Student: A tryptophan, the only one in the chain, sits in a helix at the chosen site on 6,7-dimethyl-8-ribityllumazine synthase. The target sequence is: MTIEICKKLHVLIVEARFYDGISDALLTGAVSTLQKAEATYDIVTVPGALEIPGAIAFAEKNSKIYYDGYVALGCVIRGETYHFEIVANDSCRALMDLTIHKHLAIGNGILTVENEKQAWARAKQDEKNKGGFAAQAALCMIALKKRFGEIIKYG

The starting nanobody is: QVQLQESGGGLVQAGGSLRLSCAASGYTVSTDRNGWYRQAPGKEREFVAAIDKDGITTYADSVKGRFTISRDNAKNTVYLQMNSLKPEDTAVYYCAALVYIDLIIRMYWGQGTQVTVSS

Tutor: Nothing here is measured in a lab: the structures are computed, and each effect is judged from the predicted interface. Numbering runs sequentially along each chain, not by an antibody scheme. Residues belong to the nanobody unless we assign them to the target.

Student: The first step is T58S. In CDR2, T58 rests against target D20 and hydrogen-bonds to target D24. Is the variant predicted to retain less affinity than the starting parent?

Tutor: Yes, it is expected to retain less, so the parent stays. No reliable binding pose emerges. Serine keeps the hydroxyl, which suggests that threonine's methyl group helps with packing or with orienting the hydrogen bond.

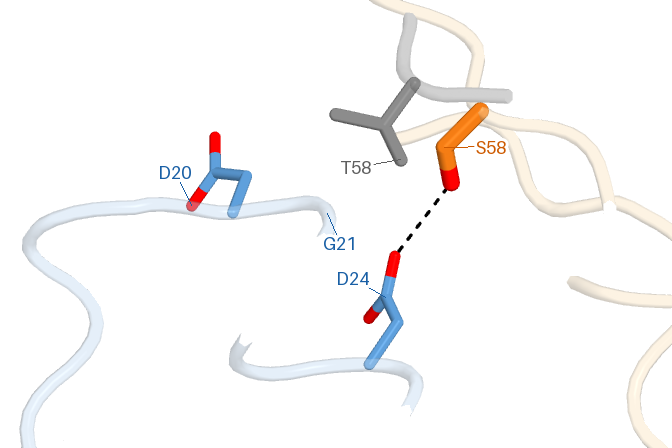
T58S near target D20, G21 and D24, with the old side chain gray, the new one orange and target residues blue. Only one of the repeated predictions is pictured each time, with dashes for its possible hydrogen bonds; the text counts only contacts that most of the models share.

Student: In CDR3, Y100 grazes target T45 and I104 lies against target D42. Is Y100V/I104L predicted to be the better binder?

Tutor: No, it is predicted to be far worse, with no dependable placement, and is dropped. Losing the aromatic ring or moving the side-chain branch may disturb the loop, but the two effects cannot be separated.

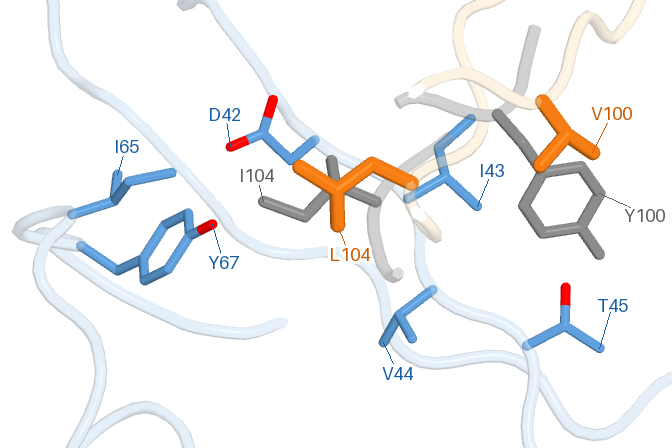
Y100V/I104L with target D42, I43, V44 and T45.

Student: R33, in CDR1, forms a salt bridge with target D24 near the like charge of target R17, while T58 contacts target D20 and D24. How does R33F/T58I rate for predicted affinity?

Tutor: Strongly negative, most likely, so neither swap stays. The new contacts are uncertain. Both replacements are nonpolar, which could leave target D24 without either polar partner.

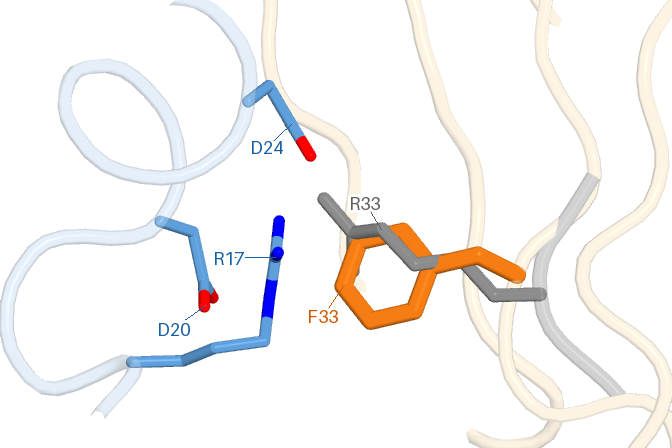
R33F, overlaid on the parent's pose, with target R17, D20 and D24.

Student: R33Y/I105R changes that arginine along with I105 in CDR3, which touches target I43 and shares a backbone hydrogen bond with it. Should this variant retain less affinity?

Tutor: Yes, far less in the prediction, and it is discarded without a settled pose. Tyrosine cannot form the salt bridge, and arginine brings charge to a hydrophobic contact. Either could be responsible.

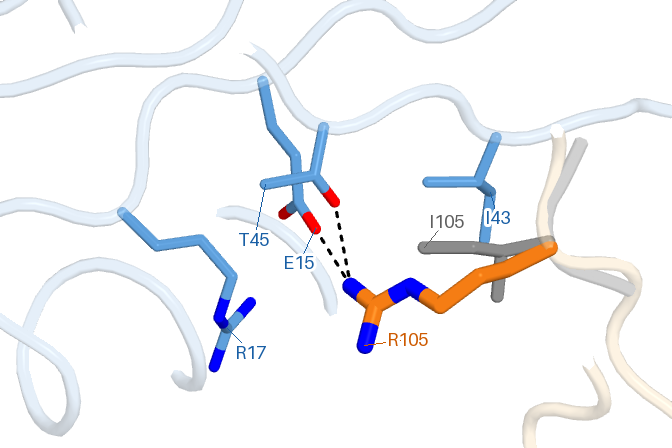
I105R with target E15, R17, I43 and T45.

Student: R33K alone keeps a positive charge where arginine pairs with target D24. Is it predicted to bind better?

Tutor: No, predicted binding is much worse, so R33 stays. Lysine's contacts cannot be assigned. Charge alone seems insufficient: arginine's longer reach and flat guanidinium group, with several hydrogen-bond donors, probably matter.

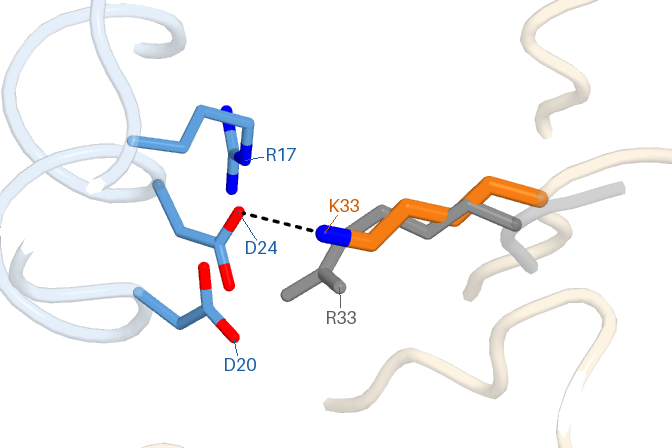
R33K beside target R17, D20 and D24.

Student: D52, in CDR2, lies near target D20, another negative charge. Is D52S positive, negative or null for predicted affinity?

Tutor: Strongly positive, most likely, and it becomes the parent. S52 makes no persistent target contact, so the gain plausibly comes from relieving repulsion. R33 also switches its salt bridge from target D24 to target E15, which may contribute.

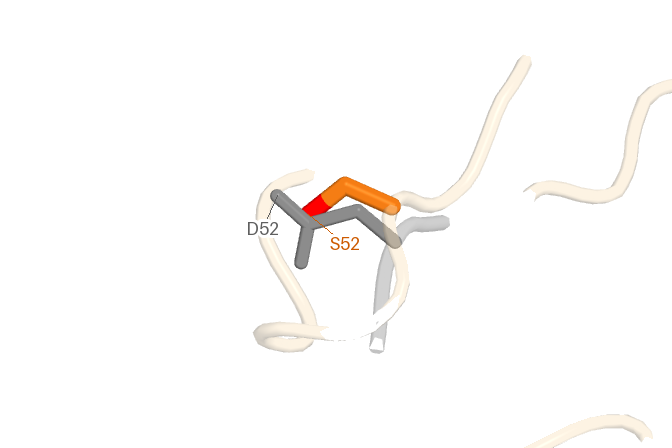
D52S, with no target residue close enough to be drawn.

Student: R33 now pairs with target E15 and leans on target R17 despite their like charges. Is R33D expected to hold less affinity than this new parent?

Tutor: Yes, much less is expected, and the swap is dropped. Its placement is unresolved. Aspartate might seem suited to target R17, but it is short and would face target E15 with the same charge.

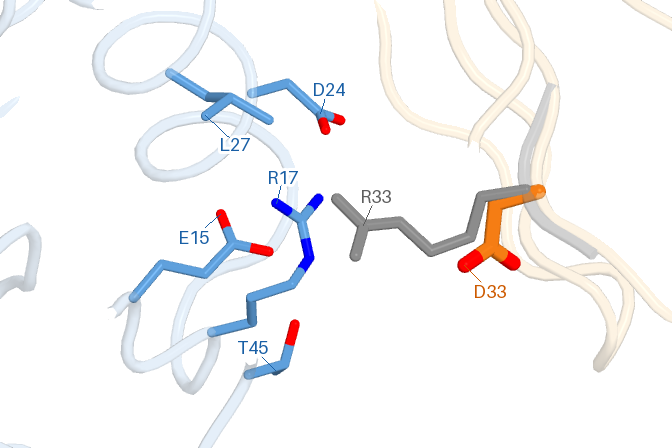
R33D, overlaid on the parent's pose, with target E15, R17 and D24.

Student: In CDR3, L98 brushes target L27 and I43, while R106 lies against target D42 and forms a salt bridge with it. Is L98F/R106Y the better predicted binder?

Tutor: No, it is predicted to be far worse and is set aside, with no trustworthy pose. Tyrosine gives up the charge pair, and phenylalanine may crowd its neighbours, though this step isolates neither.

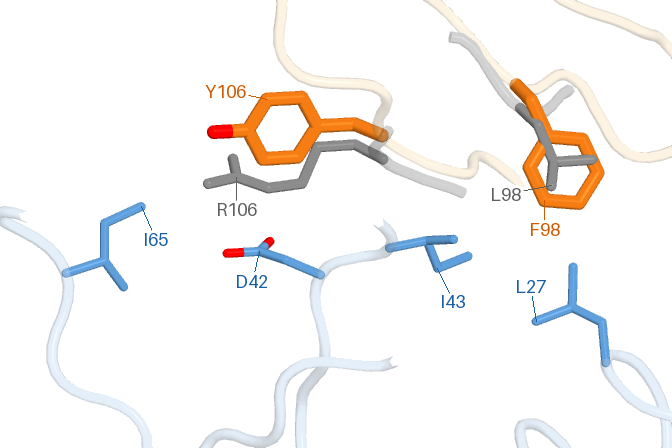
L98F/R106Y, overlaid on the parent's pose, with target L27, D42 and I43.

Student: I105 meets target I43 through both backbone and side chain. How would you rate I105Y for affinity?

Tutor: Strongly negative, by prediction, so isoleucine stays. The variant has no clear docking position. Tyrosine could make the same backbone bond in principle, but its bulky ring may keep the two backbones apart.

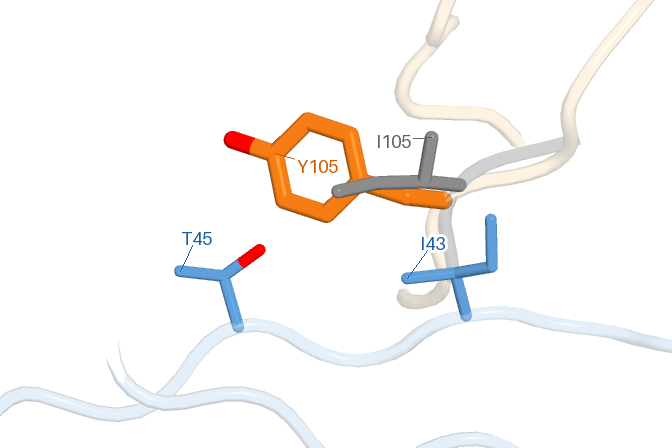
I105Y beside target I43 and T45.

Student: T31D/I105Y combines that swap beside target I43 with one at T31, a CDR1 residue without a lasting target contact. Is it predicted to retain less affinity than the parent?

Tutor: Yes, predicted affinity falls sharply, and neither swap is kept. The pose is again uncertain. I105Y alone could account for the loss, so this says little about T31D except that it provides no rescue.

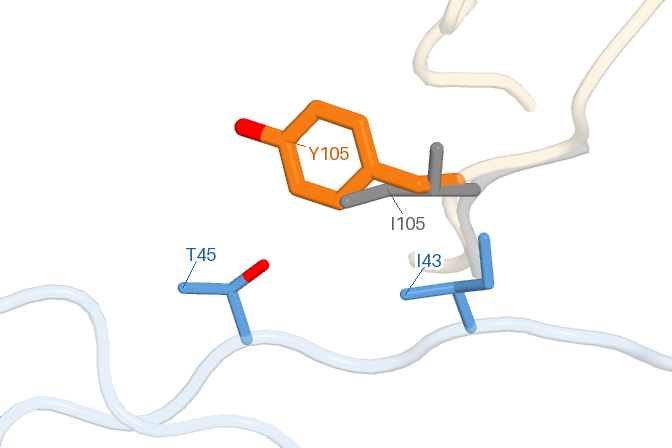
The I105Y swap of T31D/I105Y, with target I43 and T45.

Student: D32, in CDR1, has no stable target contact, and L103, in CDR3, only skims target V44. Is D32N/L103A predicted to bind better?

Tutor: Yes, it is predicted better, and both swaps join D52S in the parent. N32 still has no stable contact, while A103 lightly touches target I43 and V44. These contacts do not explain the gain, and neither swap can be credited alone.

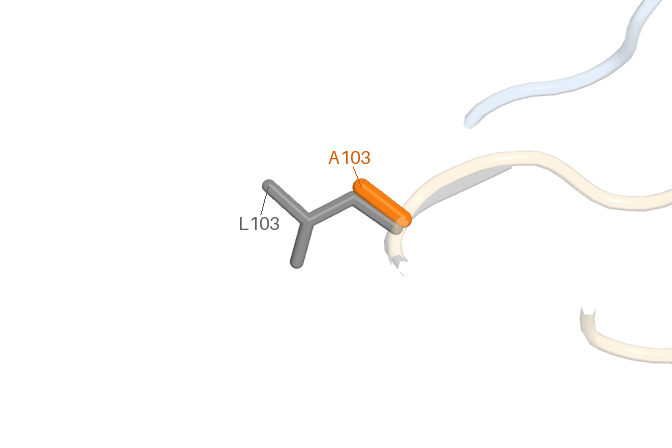
L103A, with no target residue near enough to be drawn.

Student: In this parent, R33 contacts target E15 and R17 and also hydrogen-bonds to target T45. I104 still rests on target D42. How does R33H/I104R rate for predicted affinity?

Tutor: Very negative, most likely, so the parent stands. No new contacts can be trusted. Histidine is shorter and mostly neutral, so it probably loses the salt bridge, and any attraction between R104 and target D42 is apparently not enough.

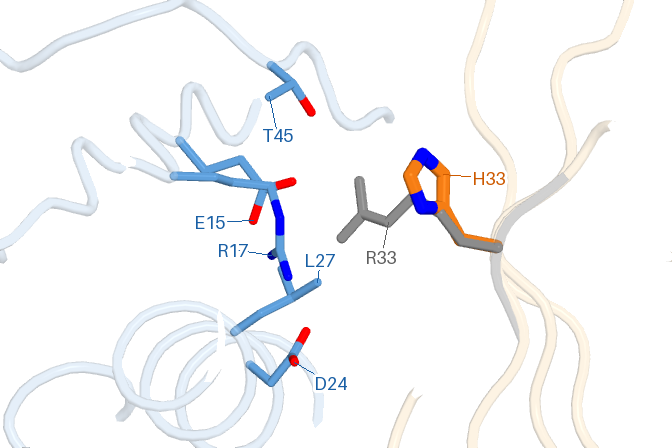
R33H, overlaid on the parent's pose, with target E15, R17 and T45.

Student: R106M replaces only the arginine that pairs with target D42. Does the modelled variant retain less affinity?

Tutor: Yes, it is predicted to retain far less, so R106 stays. No convincing pose appears. Methionine is long and flexible but uncharged, which suggests that packing cannot substitute for the salt bridge.

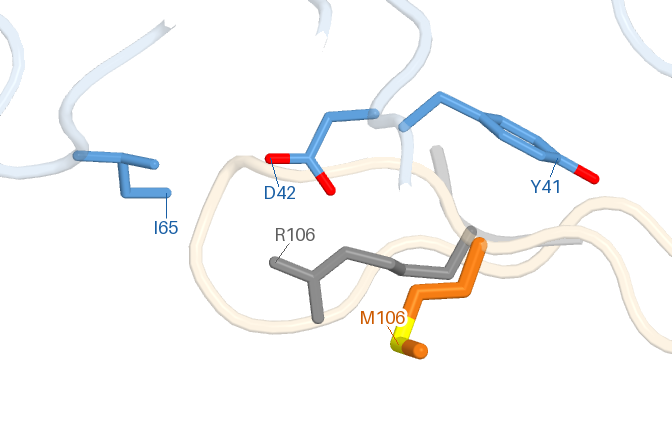
R106M, overlaid on the parent's pose, with target Y41, D42 and I65.

Student: L98 makes only glancing contact with target L27 and I43. Is L98P predicted to be the better binder?

Tutor: No, it is predicted to be much worse and is rejected, its placement unclear. Such light contacts hardly explain the loss. Proline removes a backbone hydrogen-bond donor and restricts the chain, so it may distort the base of CDR3.

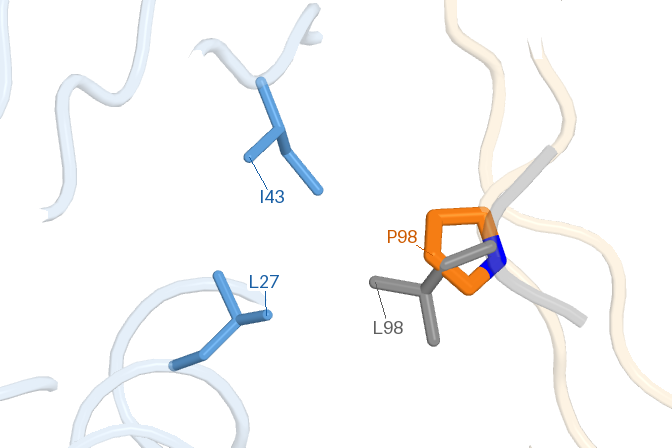
L98P, overlaid on the parent's pose, with target L27 and I43.

Student: With D32N/L103A in place, I105 keeps its packing and backbone bond with target I43. How does I105Y rate in this background?

Tutor: Strongly negative for predicted affinity, so it is left out. Once more the pose is unreliable. Shrinking nearby L103 apparently does not make room for the ring.

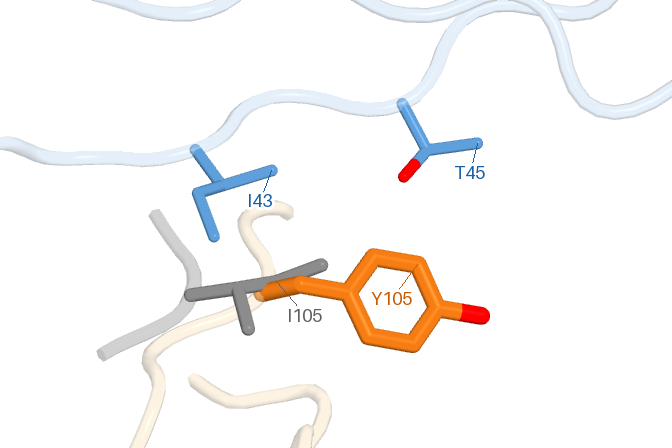
I105Y with target I43 and T45.

Student: Which design comes out best overall?

Tutor: The one carrying D32N/D52S/L103A, which has a confidently modelled interface and is predicted to bind far better than the start: QVQLQESGGGLVQAGGSLRLSCAASGYTVSTNRNGWYRQAPGKEREFVAAISKDGITTYADSVKGRFTISRDNAKNTVYLQMNSLKPEDTAVYYCAALVYIDAIIRMYWGQGTQVTVSS

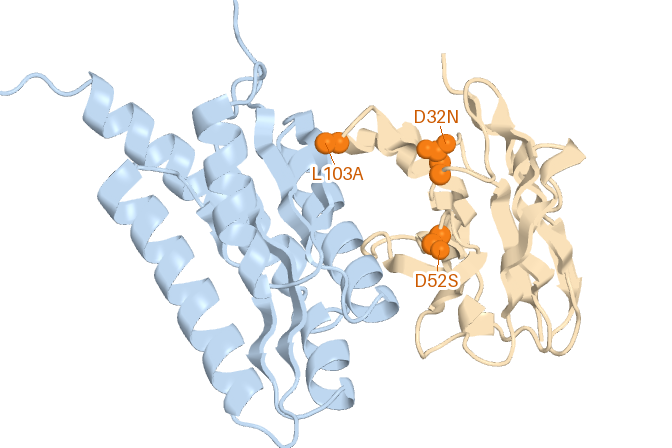
The whole final complex, with the target pale blue, the binder pale orange and the side chains changed by D32N/D52S/L103A as orange spheres.

Student: So what does this target want from a binder?

Tutor: The predictions favor a CDR3 lying along the target's strand, with I105 backbone-bonded to target I43, R106 paired with target D42 and I104 packed alongside. They also favor arginine at 33, reaching target E15 and T45, and threonine at 58, bonded to target D24.

Other contacts appear in the model but are untested by swaps. Y37 and F47 cover target T28, M107 meets target V31, and E44 and D61 pair with target K36 and K124, respectively.

Small, neutral serine is favored at 52, and N32 with A103 as a pair. The predictions argue against an acid near target D20, tyrosine at 105, proline at 98, and giving up either interface arginine, even for lysine at 33.